# Mutating a minibinder against a Mesorhizobium 3-keto-5-aminohexanoate cleavage enzyme

The target is the 3-keto-5-aminohexanoate cleavage enzyme from Mesorhizobium, or possibly one domain of it.

Target sequence: MLRILIEISEQELDEAFAVSDGIAAVLDRAGMRRAILLHGSDATVWPFVHRAAERHWSTRVGLEDGKALPDGTTASGNAALTAAAVAIFRAGR

Starting minibinder: SDPDEVVVQFPGAPYIRFTYSSREDREAILRVAREELESPVVHPPPARPRGFDAARLRRLIRGENYRVTVRPDPDDPNTVRLRVSRKR

Predicted complex (target, then binder):
Amino acid sequence: MLRILIEISEQELDEAFAVSDGIAAVLDRAGMRRAILLHGSDATVWPFVHRAAERHWSTRVGLEDGKALPDGTTASGNAALTAAAVAIFRAGR
Amino acid sequence: SDPDEVVVQFPGAPYIRFTYSSREDREAILRVAREELESPVVHPPPARPRGFDAARLRRLIRGENYRVTVRPDPDDPNTVRLRVSRKR
Repeated sequence: MLRILIEISEQELDEAFAVSDGIAAVLDRAGMRRAILLHGSDATVWPFVHRAAERHWSTRVGLEDGKALPDGTTASGNAALTAAAVAIFRAGR
Repeated sequence: SDPDEVVVQFPGAPYIRFTYSSREDREAILRVAREELESPVVHPPPARPRGFDAARLRRLIRGENYRVTVRPDPDDPNTVRLRVSRKR
């Protein structure tokens, strides 16, 4: 299964979303919506997880992208990041 | 020789890719996924990559208000990475 992983360097959320939503719309119009994987780094990690859940895109999490949980505290490890991301995706159905 | 990631599949084909650095870390991730979902899916190594034409993707985006760099994902041969920024 082909995936298109979108990397956005902007850390200001409005700018980051403007770019990520814009390129995703181009890909969606081309019929590639199911291939979209949006993941963040540092400030964009959890906002991008929420956006992916909302739009039914794939995402990625791991300590290499950011160590903070959604509430801003430091994750004890990858399992804590996993639980937070899965909970967001389950809530978005 | 395990992959550096675990994939958890959700209905409608989206998934979450989780990275890890040890076997213990992987097992902790899988334990959490099983508690939250009925059927976590671990990606098997791909038998061989399915070509994605980077030139086709660049042509699709040409004329849009974005600059993109397209490269293969070092961790998954079925993934192409787009680094995206806005044109001036």

All structures and binding outcomes here are computer predictions, not measurements.

## 1. Y15I/I16E/L82R

Binder Tyr15 hydrogen-bonds to target Arg3 and lies against Leu37 and Ser58. Binder Ile16 contacts target Thr59, Ala85 and Phe89, while binder Leu82 rests on target Ile4. Both of these binder strands pair with target strands.

The variant ranks far lower than the starting design, our initial reference, and cannot be placed reliably. Putting charges into two largely hydrophobic sites is probably costly, though losing the tyrosine may matter too.

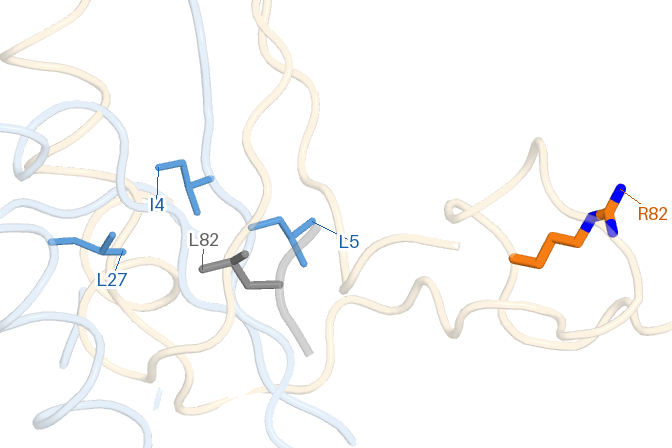
L82R near target Ile4, Leu5 and Leu27, overlaid on the earlier pose, with the old side chain gray, the new one orange and target residues blue. These views use one predicted model apiece and draw its polar contacts as dashes; the discussion ignores those that don't recur across predictions.

## 2. L60I/Y66L

In the reference, binder Leu60 touches target Ala30, and binder Tyr66 covers target Val19, Gly22 and Ile23.

Predicted affinity is essentially unchanged, so the reference stays. Both replacements keep those contacts, suggesting that this helical face accepts different hydrophobic shapes and does not require an aromatic ring.

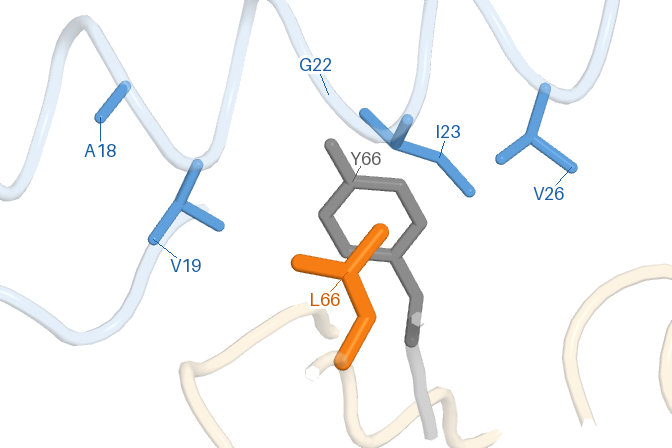
Y66L beside target Val19, Gly22 and Ile23.

## 3. I29K/L82R

Binder Ile29 sits against Asn78 and Thr82 on a target helix, and binder Leu82 meets target Ile4.

This pair is expected to reduce affinity sharply, and no dependable binding mode emerges. L82R is shared with variant 1, which makes burying its charge a likely problem, but Lys29 could be harmful for the same reason.

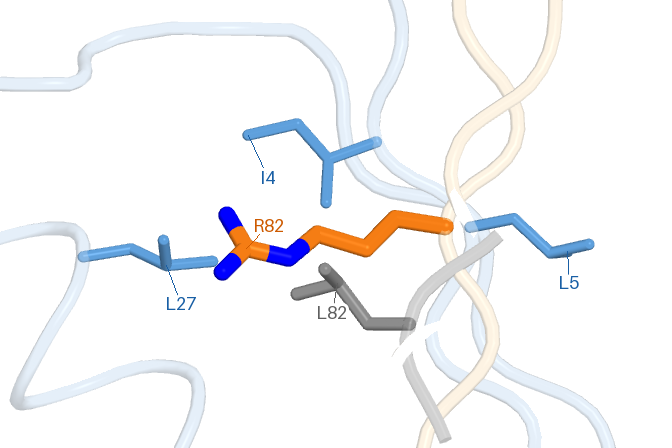
L82R with target Ile4, Leu5 and Leu27.

## 4. E64A/R81E

Binder Glu64 touches target Val26 and forms a salt bridge with Arg29. Binder Arg81 lies along target Leu5 and pairs with Glu7, although the like-charged target Arg60 is close.

The variant comes out behind in the prediction, with an uncertain pose. Neither salt bridge can survive, and repulsion from target Glu7 may outweigh any attraction between the new glutamate and target Arg60.

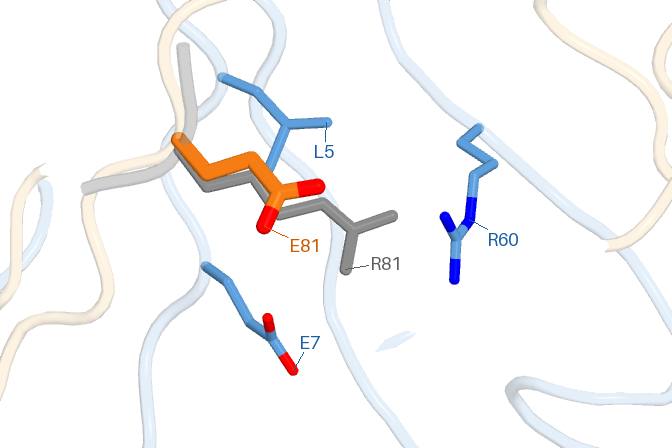
R81E among target Leu5, Glu7 and Arg60.

## 5. Y20T/D73M

These binder loop residues are peripheral: Tyr20 grazes target Asn78, and Asp73 grazes target Leu5.

The mutations are predicted to destabilize the complex, leaving no trustworthy pose. Such faint contacts do not explain the loss, which might instead involve the binder's own fold.

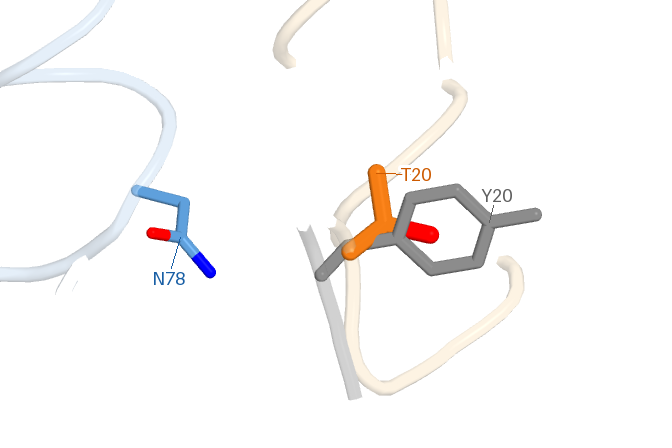
Y20T next to target Asn78.

## 6. F10M/T19S

Binder Phe10 leans on target Val86 and Phe89. Binder Thr19 contacts target Arg60 and Glu64, while its backbone hydrogen-bonds to Val61 and Asn78.

The variant is expected to be a stronger binder and becomes the reference. Ser19 keeps the backbone bonds and adds a hydrogen bond to target Glu64, and Met10 reaches target Phe89, Arg90 and Arg93. A small hydroxyl side chain may suit this polar spot, and flexible methionine may suit the helix end, but their contributions cannot be separated.

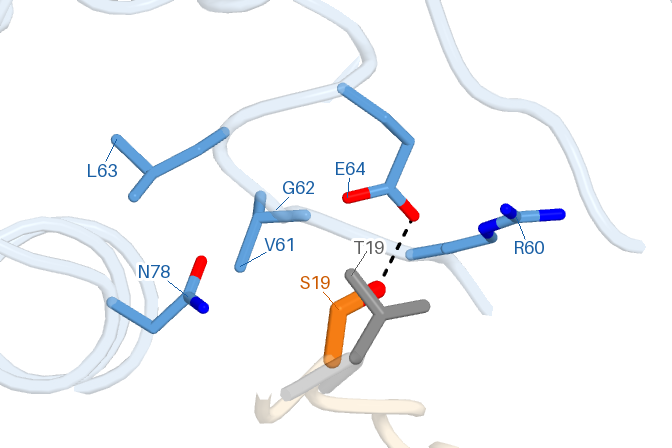
T19S with target Arg60, Val61, Glu64 and Asn78.

## 7. P14L/R86Y

Binder Pro14 nestles against target His56, Trp57 and Ser58. Binder Arg86 only brushes target Glu10, Ala18 and Val19.

This variant falls far behind in the prediction and has no convincing docked arrangement. Proline may shape the loop leading into the pairing strand, although removing a positive charge near target Glu10 could also contribute.

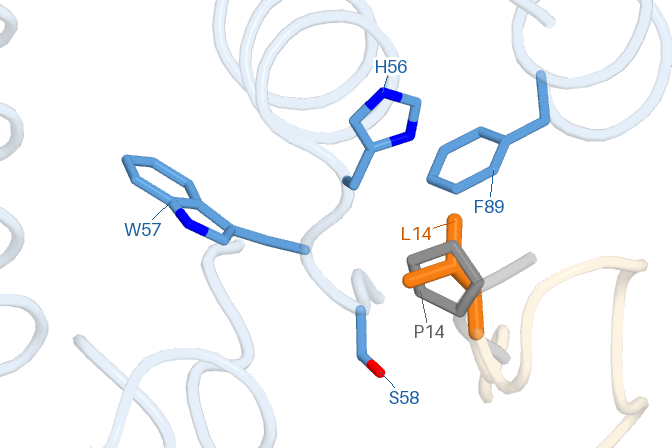
P14L beside target His56, Trp57, Ser58 and Phe89.

## 8. N78G/V80A

Binder Asn78 makes a backbone hydrogen bond with target Arg3. Binder Val80 pairs with the backbone of target Arg3 and Leu5 and contacts Leu2 and Ile4.

Together the mutations are expected to enhance affinity, and both are carried forward. Ala80 retains the strand pairing while giving up the side-chain contacts, and Gly78 only skims target Leu2 and Arg3. The contacts show no obvious gain, but less bulk may let the strands settle together more easily.

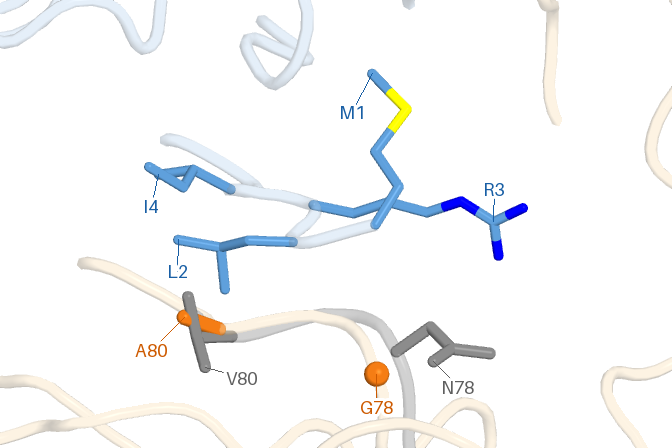
V80A and N78G along target Met1, Leu2, Arg3 and Ile4.

## 9. R50A/G51P/N65G

Binder Arg50, Gly51 and Asn65 all lie in loops, without any persistent target contact.

The variant ranks higher and takes over as the reference. Ala50 just reaches target Leu2, while the other two stay clear. The benefit may be indirect, since proline restricts a loop and glycine permits tight turns.

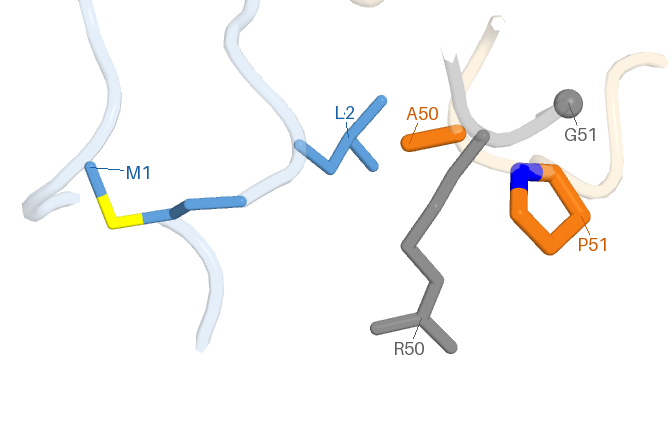
R50A and G51P near target Met1 and Leu2.

## 10. V7P/V32T

Binder Val7 is on a strand with no lasting target contact. Binder Val32, on the first helix, meets target Thr82 and Ala83.

The pair is predicted to stabilize the complex, giving a new reference. Thr32 touches target Ala79 as well as Thr82 and Ala83, and Pro7 stays off the interface. Elsewhere, binder Met10 settles against target Val86 and Phe89, and binder Glu5 against target Arg60. Threonine keeps valine's branched shape while adding polarity, which may suit this partly polar patch, but Pro7 could equally be acting through the fold.

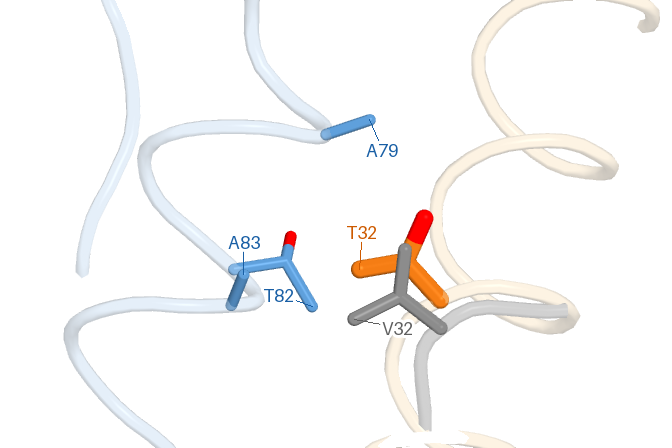
V32T facing target Ala79, Thr82 and Ala83.

## 11. E5Q/E36L/A47K

Binder Glu5 forms a salt bridge with target Arg60, and binder Ala47 touches target Arg3. Binder Glu36 lies over target Ala83 and Val86, with a backbone hydrogen bond to Arg90.

The variant is expected to be a weaker binder. Gln5 loses the salt bridge and Lys47 loses contact, while Leu36 keeps the glutamate's contacts. All three mutations make the binder more positive near target arginines, a plausible cause.

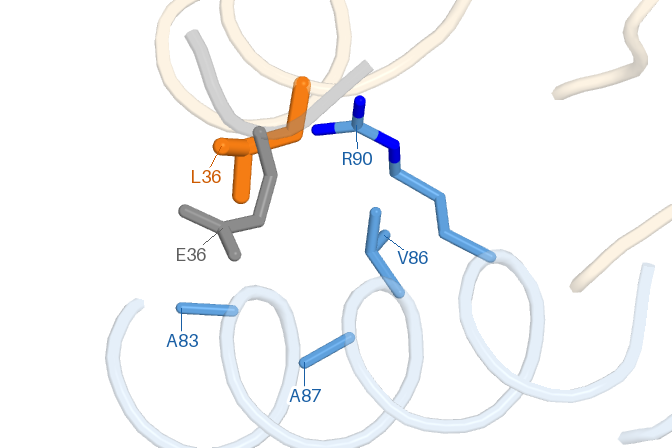
E36L with target Ala83, Val86, Ala87 and Arg90.

## 12. A33L/E36L

Binder Ala33 makes only glancing contact with target Thr82. A helical turn away, binder Glu36 meets target Ala83, Val86 and Arg90.

The prediction puts this variant behind the reference. Leu36 preserves the contacts, and Leu33 now presses on target Thr82, but binder Thr32 loses touch with that residue. Extra bulk may disturb the fit between the helices, or the missing glutamate may be responsible.

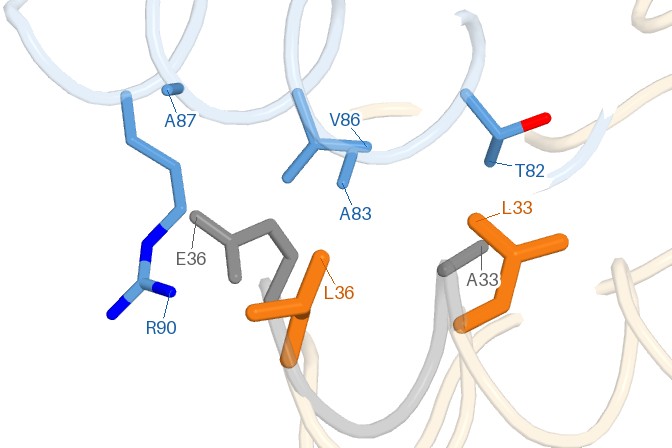
E36L and A33L opposite target Thr82, Ala83, Val86 and Arg90.

## 13. E36L/D75A

Binder Glu36, which lies against target Ala83 and Val86 near Arg90, is mutated alongside binder Asp75, a loop residue with no regular target contact.

This combination is expected to reduce affinity. Leu36 holds the same contacts and Ala75 makes none. Losing negative charge near target Arg90 is a reasonable suspect, even though the reference shows no salt bridge there.

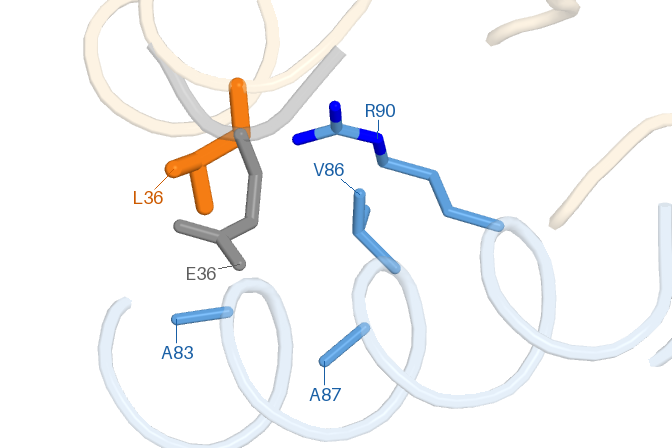
E36L near target Ala83, Val86, Ala87 and Arg90.

## 14. E36L/R62E

The same mutation of binder Glu36, over target Ala83 and Val86, is combined with a charge reversal at binder Arg62, a helix residue that does not engage the target.

The variant ranks much lower, yet its contacts are effectively unchanged and cannot account for the size of the drop. Every variant containing E36L has lost ground, which argues for keeping glutamate, although the mutation is never tested alone.

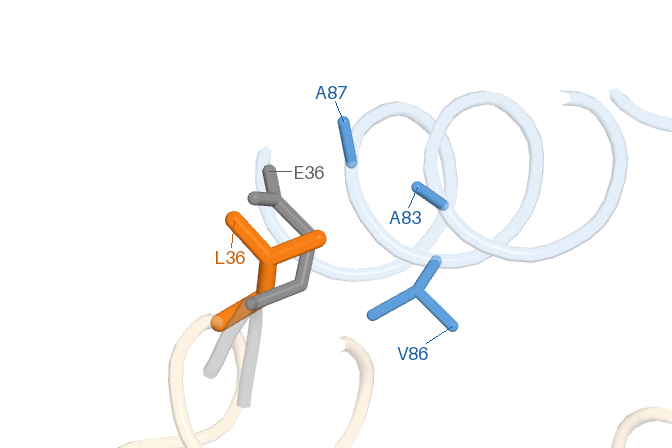
E36L against target Ala83, Val86 and Ala87.

## 15. A47V/R56E

Binder Ala47 contacts target Arg3, while binder Arg56 lightly touches target Ala30 and Met32.

The prediction is about level with the reference, which is retained. Val47 just grazes target Arg3, and Glu56 just grazes target Met32. These edge positions appear to contribute little, since the pair is tolerated despite a charge reversal.

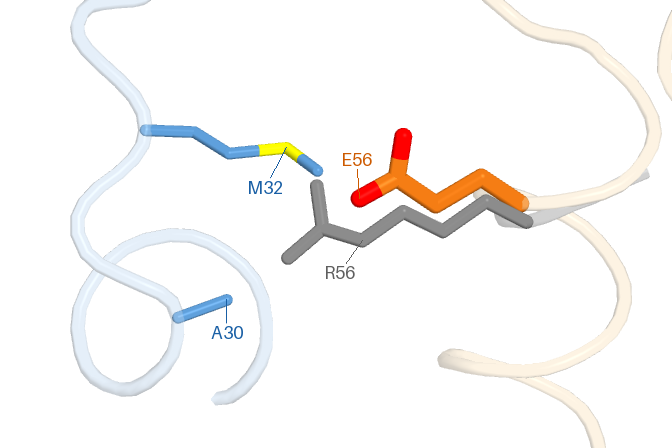
R56E near target Ala30 and Met32.

## 16. R17Y/A33G

Binder Arg17 stretches across target Leu37 and Arg60, with its backbone paired to Thr59 and Val61. Binder Ala33 sits just within reach of target Thr82.

The mutations are predicted to destabilize the complex severely. Tyr17 keeps the contacts and adds target Ser58, and Gly33 still skims Thr82, but binder Glu5 no longer lies against target Arg60. The ring may disturb its neighbors, or glycine may weaken the binder helix.

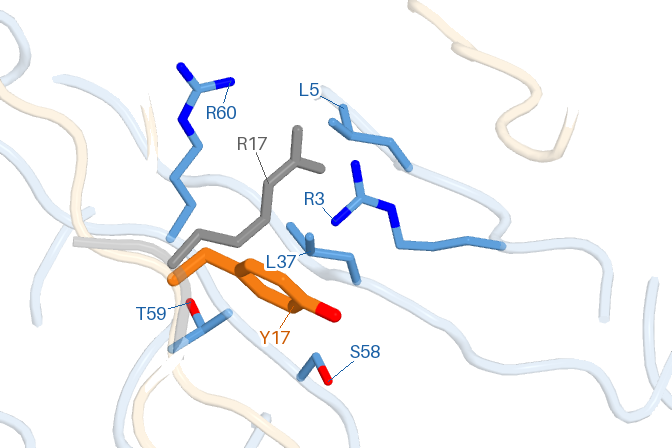
R17Y with target Leu37, Ser58, Thr59 and Arg60.

## 17. A28L/I29F

Binder Ala28 is in marginal contact with target Ala79, and binder Ile29 fits against target Asn78 and Thr82.

The variant is expected to be a far weaker binder. Leu28 makes no lasting contact, and Phe29 trades target Asn78 for Ala79 while keeping Thr82. Farther away, the salt bridge from binder Glu5 to target Arg60 disappears. As with Lys29 earlier, a larger side chain may fit poorly here, though neither replacement is isolated.

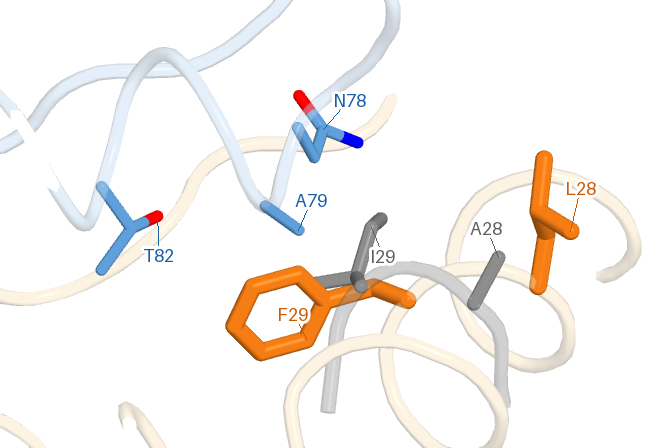
I29F and A28L by target Asn78, Ala79 and Thr82, with the old binder overlaid on the new pose.

## What the predictions favor

The best design is variant 10, which carries V7P/F10M/T19S/V32T/R50A/G51P/N65G/N78G/V80A. It ranks far higher than the starting design and has a confidently predicted interface.

Final sequence: SDPDEVPVQMPGAPYIRFSYSSREDREAILRTAREELESPVVHPPPARPAPFDAARLRRLIRGEGYRVTVRPDPDDPGTARLRVSRKR

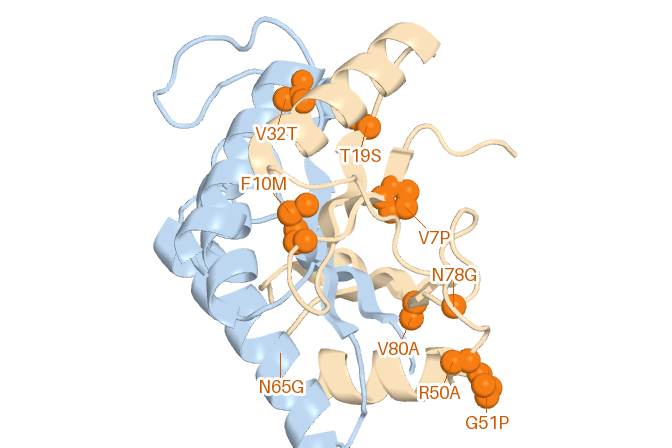
The final complex, with the target pale blue, the binder pale orange and side chains that differ from the start as orange spheres.

The modelled interface rests on strand pairing: binder residues 15 to 19 run along target Ser58 to Val61, and binder residues 78 to 84 along target Arg3 to Ser9. The predictions favor keeping Pro14, Tyr15 and Arg17, with hydrophobic Ile16, Phe18 and Leu82 facing the target's nonpolar surfaces. Small residues do well at binder positions 19, 78 and 80.

Against the target helix running from Asn78 to Arg90, the preferred binder set is Met10, Ile29, Thr32, Ala33 and Glu36. The target face from Val19 to Ala30 takes hydrophobic residues at binder positions 60 and 66, with some freedom of shape.

Complementary charges also appear worth keeping: binder Glu5 with target Arg60, binder Glu64 with target Arg29, and binder Arg81 and Arg83 with target Glu7. Since the mutations come in groups, individual preferences remain inferences. The predictions argue against charges at binder positions 16, 29 and 82, extra bulk around 28 to 33, and leucine at 36.